The binder covers a surface made mostly of loops on a DUF2808 domain-containing protein from Cyanophyceae. A stretch rich in proline and aromatic residues lies beside a short segment bearing isoleucines, offering both nonpolar side chains and backbone groups for hydrogen bonding.

Target sequence: MRFLPLLTLTLGVSSLSGLALTPSALSQQLPYPENSTFFTGEPPSLVSADTPDSSVGWPEPHYYFTLNLPASSKESLAKITIAPEMSGDPISFNLSKTQAFQGTSKSKGEDLTLQSVTQDKDTQLINVVFASPVPPGTTFTVVLQPFNNPWESGTYLFTVQAFPAAENPIGIDLGVGRFTFYRRF

The starting design, a 71-residue minibinder, meets this surface mainly with its strands: MKTIEVESDKEIIEFYKANPIELNGKEYIVLYAVDGKTYYVDEDGYAQEVEEYKSLKFTKESLEKIKEAAQ

In silico complex, binder last:
């Protein structure tokens, strides 16, 4: 789709050539972002990030990331990324156990089929790709399953981004999920 | 919801989220306004509403608020 929206600040200077050569305000019109798609309308948000499995070393915990794509979004959601930030004890993920579903952990709806779940070896960024784009008006949850919780107590941070369903998507930062792990006696 | 008011040559815009992006080697900031409108703003404060043919110019003070919110 190729067109340049014409936005004008007309000062009534149309004195020549039959085509309105308007004042310099037309020269300040921004280029249309062809072939690149970012979220418009109301963007997605990170509603919550939590786990019921908060003991250090706990085997096969479940990390719940709940997102909302508002009905007023102009785009569907194709992918999220979850990046663990630098922390004390690294967390290893069983990517084949990753799940997604509509709703929340407390009010689970229909399962969402994942096309792929991968992790970049250099950046540790986890890519979660949906088999069908998540439509506007959807609250959904992605569940990561580490092999175990970290062995060091403390707060572990995960940066979350979302990407629209498009050929050349541009991501949006949704902020940080915080998981706190405690020692038990 | 936290919001920020910013002044342009045409109107005051109240936004709640700013997302930095890069298009064709140039930097922009996408603004999400409380009334549901979306704008993209260049490094000099020239902006366009995505759905409408409406250009804006943010004041220097407002542009600094936008850049700070996008960090």
């Amino acid at each position: 789709m190729r067109f340049l929206p014409l936005l004008t600040l007309t000062l009534g200077v149309s004195s020549l050539s039959g085509l309105a050569l308007t004042p310099s305000a037309l020269s300040q019109q921004l280029p249309y972002p062809e072939n690149s798609t970012f979220f418009t309308g109301e963007p997605p948000s990170l509603v919550s990030a939590d786990t019921p499995d908060s003991s250090v070393g706990w085997p096969e915990p479940h990390y719940y990331f709940t997102l909302n794509l508002p009905a007023s979004s102009k785009e569907s959601l194709a992918k999220i990324t979850i990046a663990p930030e630098m922390s004390g004890d690294p967390i290893s993920f069983n990517l084949s156990k990753t799940q997604a579903f509509q709703g929340t952990s407390k009010s689970k709806g229909e399962d969402l089929t994942l096309q792929s779940v991968t992790q970049d070896k250099d950046t540790q960024l986890i890519n979660v790709v949906f088999a069908s784009p998540v439509p506007p008006g959807t609250t959904f949850t992605v569940v990561l399953q580490p092999f175990n919780n970290p062995w060091e107590s403390g707060t572990y941070l995960f940066t979350v981004q979302a990407f629209p369903a498009a050929e050349n998507p541009i991501g949006i930062d949704l902020g940080v999920g915080r998981f706190t792990f405690y020692r038990r006696f | 919801m936290k919001t920020i008011e910013v002044e342009s040559d045409k109107e005051i815009i109240e936004f709640y989220k700013a997302n930095p992006i890069e298009l064709n080697g140039k930097e922009y900031i996408v603004l999400y306004a409380v009334d549901g409108k979306t704008y993209y703003v260049d490094e000099d404060g020239y902006a366009q509403e995505v759905e409408e043919y409406k250009s804006l110019k943010f004041t220097k003070e407002s542009l600094e608020k936008i850049k700070e919110a996008a960090q």

All structures and changes in binding here come from computation, not experiment. Each variant is built on, and compared with, the best design so far, called the current lead. Replacements are always in the binder.

What does Asn19Leu, in the second strand, do to binding?

Result: A large predicted loss. Asn19 hydrogen-bonds to the backbone of target Gly171 and lies against target Ile172. Leucine keeps the Ile172 contact and reaches target Pro43, but cannot form that bond. Binder Lys17 also lets go of target Ile172 and Asp173, and binder Tyr16 of Pro43. In this setting, the asparagine seems to steady its neighbors.

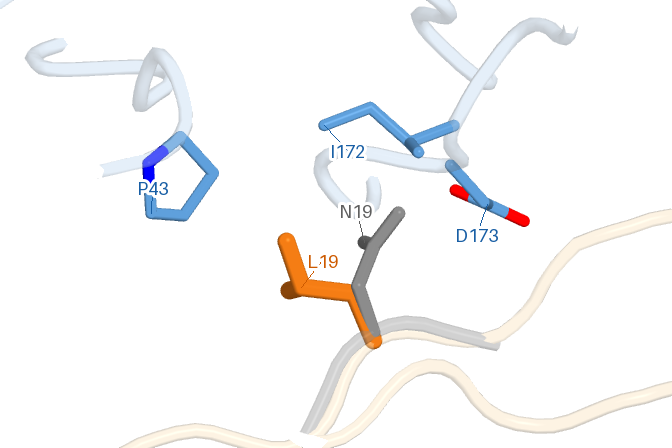
Asn19Leu near target Pro43, Ile172 and Asp173, with the old binder laid onto the new pose; the old side chain is gray, the new one orange and the target blue. Dashes in these pictures mark polar contacts in a single prediction; the text goes by what most predictions agree on, which may be fewer bonds.

How does the loop replacement Val50Ser fare?

Result: It is computed to be strongly unfavorable. Val50 rests on target Phe38 and Thr40, whereas serine only grazes target Tyr32 and Thr40. The binder shifts, and its Tyr46 leaves target Gln28. A small polar side chain is probably poor cover for the phenylalanine ring.

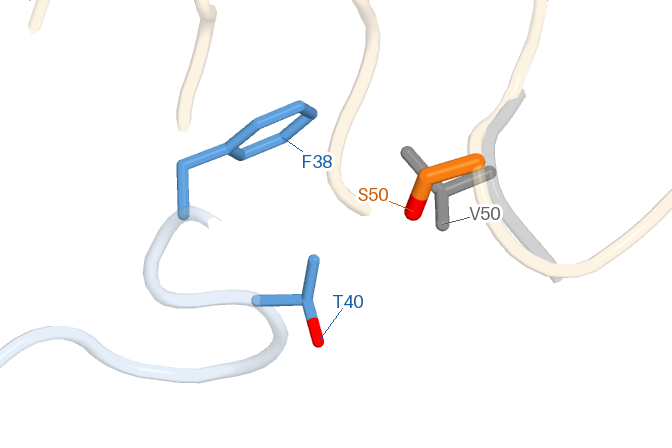
Val50Ser beside target Phe38 and Thr40.

What happens when Tyr16His, Lys17Leu, Glu22Arg and Tyr32Phe are combined?

Result: The variant is far less likely to bind, by the model, and cannot be placed reliably. In the current lead, Tyr16 touches target Pro43, Lys17 holds target Ile172 and Asp173, and Glu22 skims target Ile170. Binder Tyr32 hydrogen-bonds to the backbone of target Phe39, presumably through the hydroxyl that phenylalanine lacks. Any of these replacements could contribute.

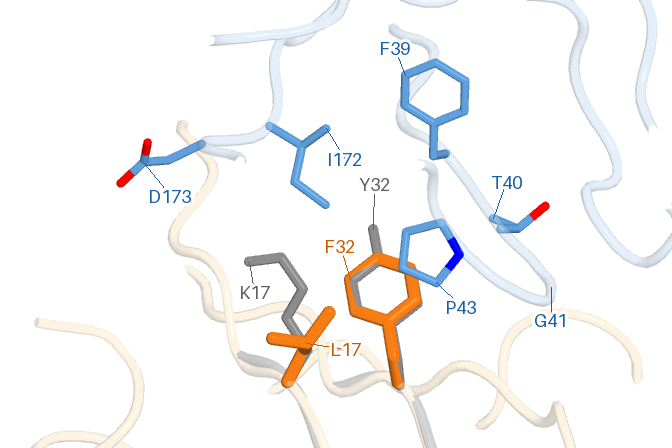
Tyr32Phe and Lys17Leu laid onto the earlier pose, near target Phe39, Pro43, Ile172 and Asp173.

Does Glu11Gly, in a loop, make a difference?

Result: Predicted binding is about unchanged, and the current lead stays. Neither residue makes lasting contact with the target, which may explain the tolerance, although binder Tyr40 does lose touch with target Pro33.

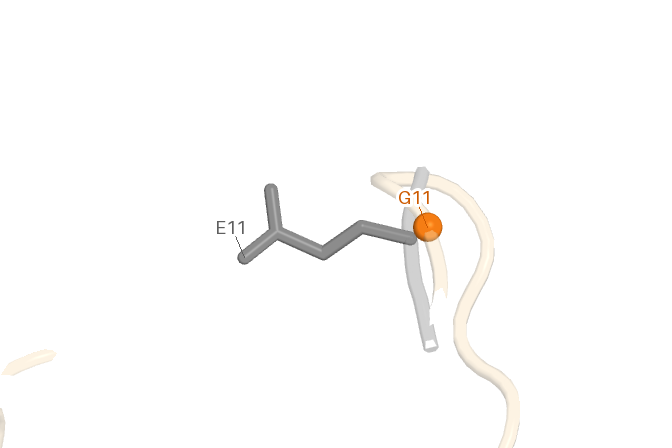
Glu11Gly, with no target residue near enough to draw.

What about Asn19Trp, Ile21Trp, Gln48Ile and Ser55Gln together?

Result: The predicted loss is large, with no dependable binding arrangement. In the current lead, Ile21 fits against target Phe38 and Ile170, close to where Asn19 bonds to target Gly171. Gln48 meets target Leu30, and Ser55 brushes target Gln29. Two tryptophans may crowd the second strand's contact surface, but their effect cannot be separated from the rest.

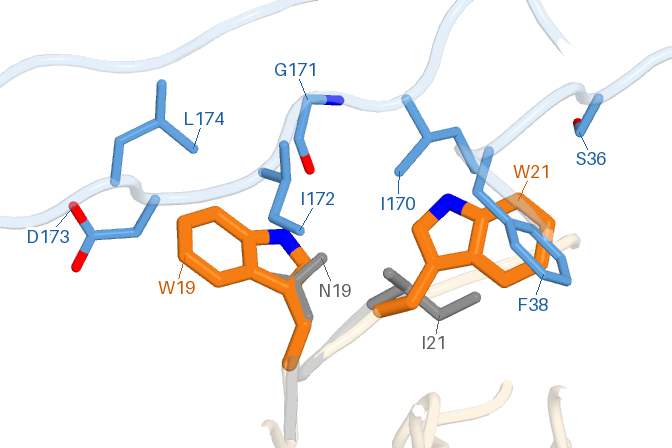
Ile21Trp and Asn19Trp laid onto the earlier pose, near target Phe38, Ile170, Gly171 and Ile172.

How does the second strand respond to Lys17Asn?

Result: This replacement is computed to be unfavorable. Lysine lies along target Ile172 and hydrogen-bonds to the backbone of target Asp173. Asparagine gives up both and only brushes target Pro43. It can form hydrogen bonds too, but is probably too short to reach the same partner.

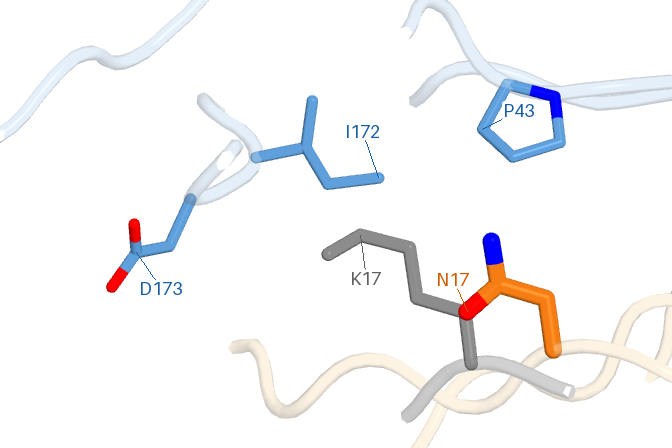
Lys17Asn with target Pro43, Ile172 and Asp173.

What follows from Glu52Met, in a loop?

Result: A predicted loss. Neither side chain consistently touches the target, so direct contacts do not explain it. Nearby binder Val50 loses its contact with target Thr40, which suggests an indirect effect on the loop.

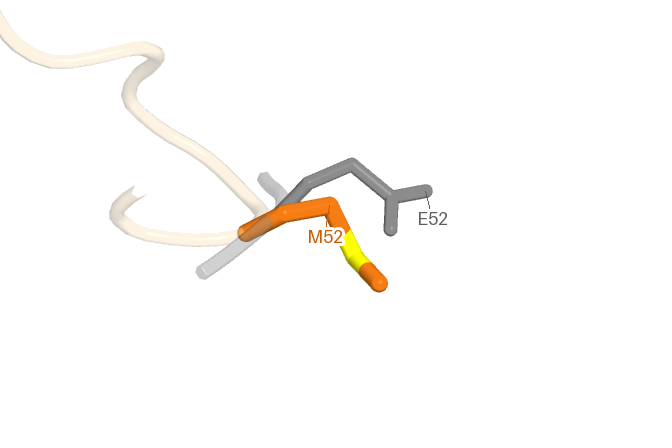
Glu52Met, with no target residue in drawing range.

Where do Lys10Met, Tyr28Met, Asp42Val and Tyr46Leu take the design?

Result: By the model, binding becomes much less likely, and the binder's position is uncertain. Before the replacements, Asp42 meets target Leu30, Tyr46 meets target Gln28, Tyr28 grazes target Pro31, and Lys10 has no regular partner. Removing two rings and two charges could disturb the interface or the binder's fold; no single cause is isolated.

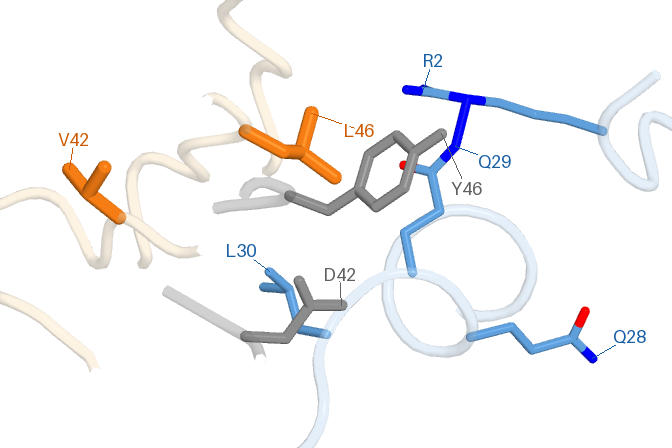
Tyr46Leu and Asp42Val near target Gln28, Gln29 and Leu30.

What is the effect of Tyr16Phe, Tyr32Phe, Ala47Val and Gln48Asn?

Result: The set is computed to be highly unfavorable and yields no trustworthy placement. Tyr16 and binder Tyr32, which both touch target Pro43, lose their hydroxyls. Ala47 and Gln48, both beside target Leu30, change size. Losing the bond from binder Tyr32 to target Phe39 is again a plausible cause, though unproven.

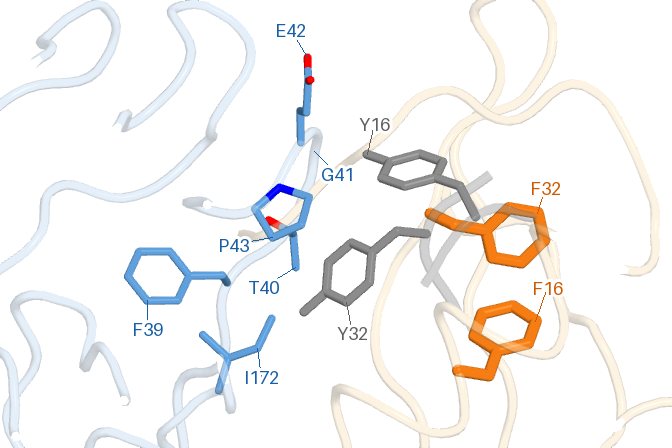
Tyr32Phe and Tyr16Phe laid onto the earlier pose, near target Phe39, Glu42, Pro43 and Ile172.

And Tyr32His alone, in the third strand?

Result: The model predicts a loss. Tyrosine bonds to the backbone of target Phe39 while touching target Phe39, Pro43 and Ile172. Histidine keeps only Pro43 and bonds to the backbone of target Gly41 instead. The smaller ring apparently cannot span the same surface, and the substitute bond does not compensate.

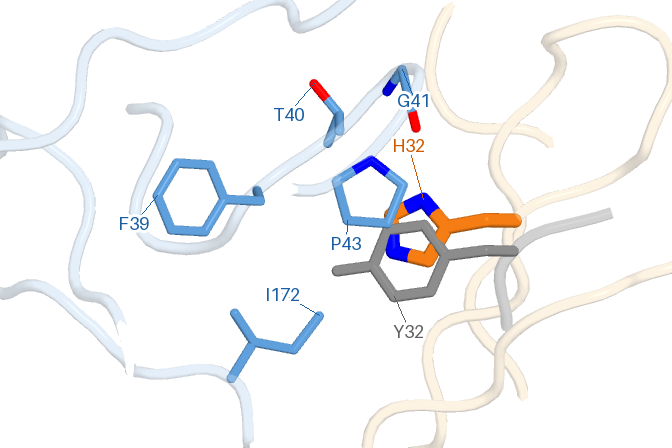
Tyr32His among target Phe39, Gly41, Pro43 and Ile172.

What do Tyr16Phe, Asn19Leu, Leu23Ile and Ser55Phe do as a group?

Result: A predicted gain, and all four are carried into the new current lead. The binder shifts. Its residue 16 moves from target Pro43 to Glu42, and Leu19 takes up Pro43. Ile23 trades target Pro33 for Phe38 while keeping Ile170. Phe55 lies on target Leu30, where serine only skimmed Gln29.

Binder Tyr32 adds contacts with target Thr40, Gly41 and Glu42 but leaves Ile172, and the bonds to target Gly171 and Asp173 disappear. Broader packing along the target's loop may outweigh those bonds. No one replacement earns the credit, but Asn19Leu, costly alone, is evidently acceptable in this company.

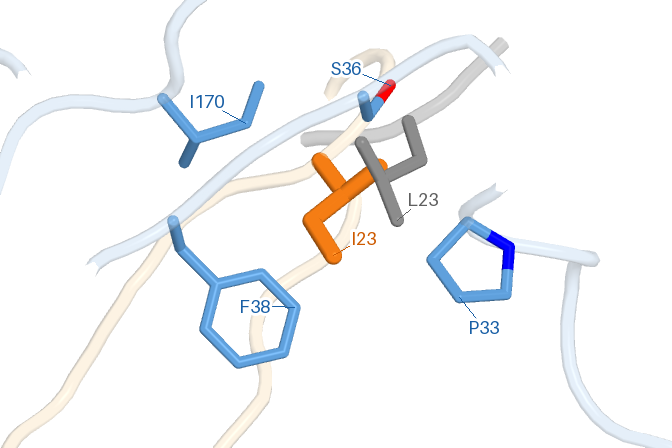
Leu23Ile near target Pro33, Ser36, Phe38 and Ile170.

How does this lead take Tyr28Trp, Gly36Gln, Thr38Leu and Gln48Val?

Result: Binding is far less likely, by the model, and no reliable arrangement emerges. In the current lead, Tyr28 rests on target Pro31, Gly36 lightly touches target Gly41 and Lys74, and Gln48 grazes target Leu30 and Pro31. Thr38 sits against target Thr40 and bonds to the backbone of target Gly41. Losing the threonine hydroxyl or adding bulk could each matter.

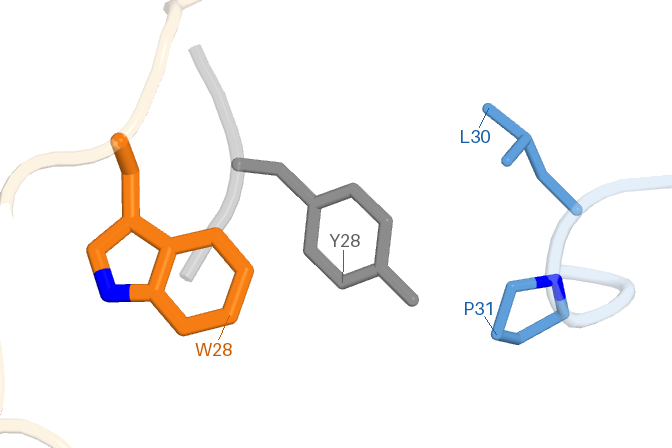
Tyr28Trp laid onto the earlier pose, beside target Leu30 and Pro31.

What comes of Tyr53Glu, in the sixth strand?

Result: A large loss is predicted. Neither residue has a persistent target partner, yet the binder shifts and its Tyr32 loses target Gly41. The contacts explain little here; the ring may support the binder's own structure in a way a charged glutamate cannot.

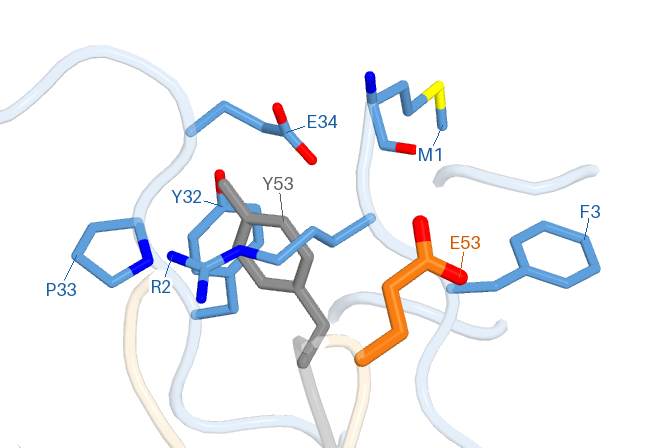
Tyr53Glu with target Arg2, Phe3, Tyr32, Pro33 and Glu34.

What does Ile21Ala do in the second strand?

Result: It is computed to be very unfavorable. Isoleucine bridges target Phe38 and Ile170, while alanine keeps no stable contact and the binder adopts a different position. A methyl group seems too small to fill this hydrophobic site.

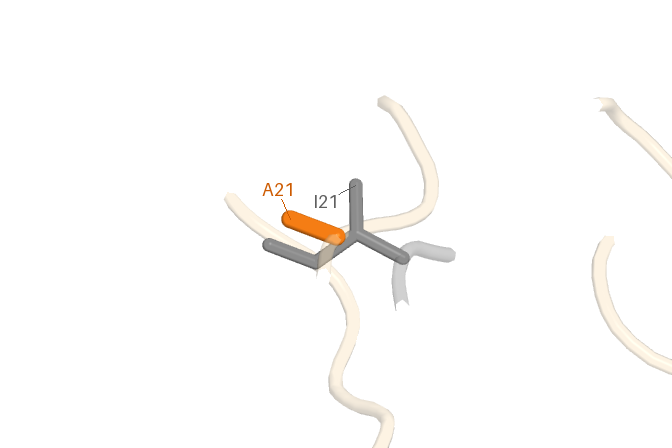
Ile21Ala with the old binder laid onto the new pose and no target residue close enough to draw.

How does Tyr28Ile, in the third strand, compare?

Result: The model finds it much less likely to bind and cannot settle on a placement. Tyr28 lies against target Pro31, and aromatic rings often pair well with proline. Branched isoleucine lacks that flat face, though an effect on the binder's fold is also possible.

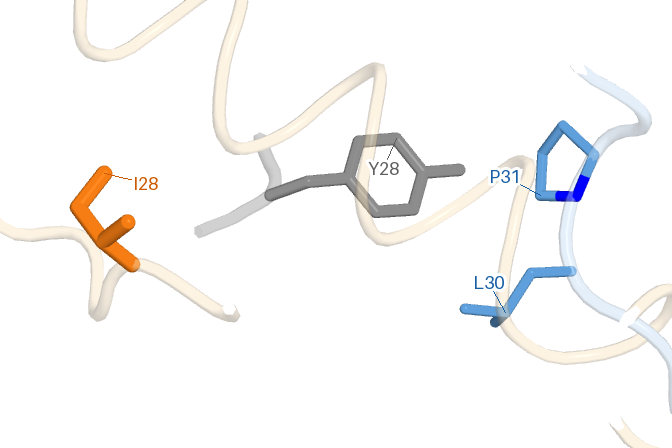
Tyr28Ile laid onto the earlier pose, next to target Leu30 and Pro31.

What happens with Tyr40Lys, Asp42Ser, Glu51Gln and Tyr53Trp?

Result: They bring a large predicted loss and leave the binder's position unclear. Tyr40 normally covers target Leu30, Pro33 and Phe38 and bonds to the backbone of target Pro31. Asp42 touches target Leu30, Glu51 forms a salt bridge with target Lys74, and Tyr53 has no steady partner. Putting a charge on the nonpolar patch and removing the salt bridge are both plausible costs, neither tested alone.

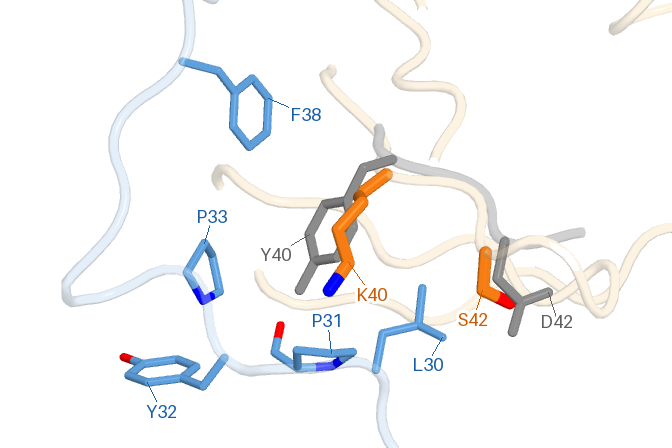
Tyr40Lys and Asp42Ser laid onto the earlier pose, near target Leu30, Pro31, Pro33 and Phe38.

What does Gln48Val, in the fifth strand, do by itself?

Result: It is computed to be favorable and joins the current lead. Glutamine only grazes target Leu30 and Pro31, whereas valine settles against Leu30. Binder Leu19 also picks up target Ile172. Valine is nonpolar and suits strands, which probably helps beside a leucine. The loss in the earlier group containing Gln48Val therefore likely arose from the other replacements or their combination.

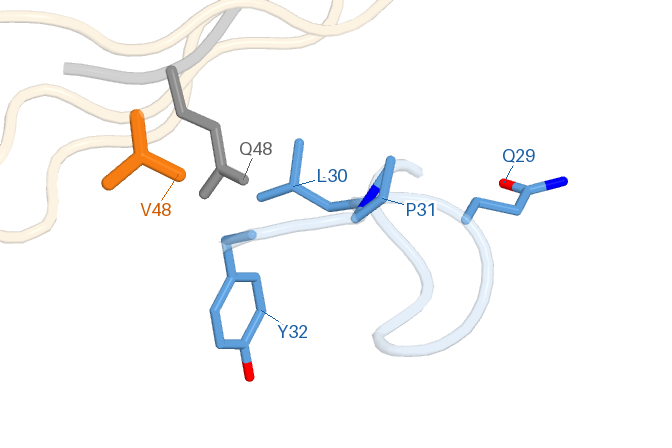
Gln48Val beside target Gln29, Leu30, Pro31 and Tyr32.

The best design overall carries Tyr16Phe, Asn19Leu, Leu23Ile, Gln48Val and Ser55Phe. It has a confidently modelled interface and a predicted gain over the start.

Final sequence: MKTIEVESDKEIIEFFKALPIEINGKEYIVLYAVDGKTYYVDEDGYAVEVEEYKFLKFTKESLEKIKEAAQ

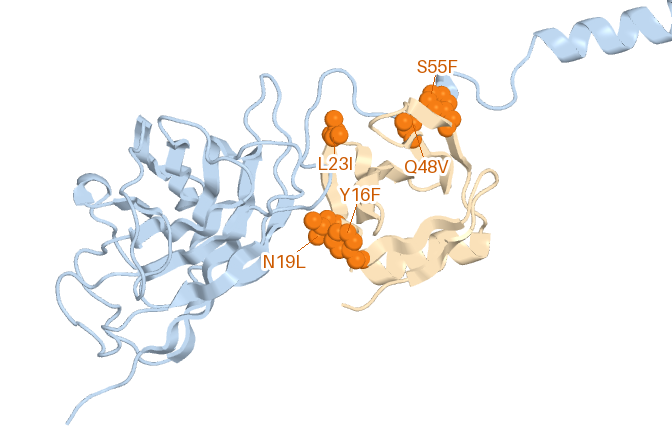
The final complex, with the target pale blue, the binder pale orange and side chains that differ from the start as orange spheres.

For this target, the predictions favor nonpolar cover with well-placed backbone hydrogen bonds. Target Phe38 and Ile170 call for a substantial hydrophobic residue such as binder Ile21, with binder Val50 also covering Phe38. Target Pro31 suits the ring of binder Tyr28, and target Leu30 suits binder Val48. Binder Tyr32 provides both the reach to span target Phe39 through Pro43 and a bond to the backbone.

Binder Thr38, Tyr40 and Glu51 supply a backbone bond, aromatic cover and a salt bridge, respectively, though none is tested alone. Binder Phe16, Leu19, Ile23 and Phe55 are supported only as a set.

The predictions argue against shrinking binder residues 21, 32 or 50, trading the ring at 28 for an aliphatic chain, or removing the backbone bonds of 17 and 19 without compensating packing. They also favor keeping binder Glu52 and Tyr53, even though neither steadily touches the target.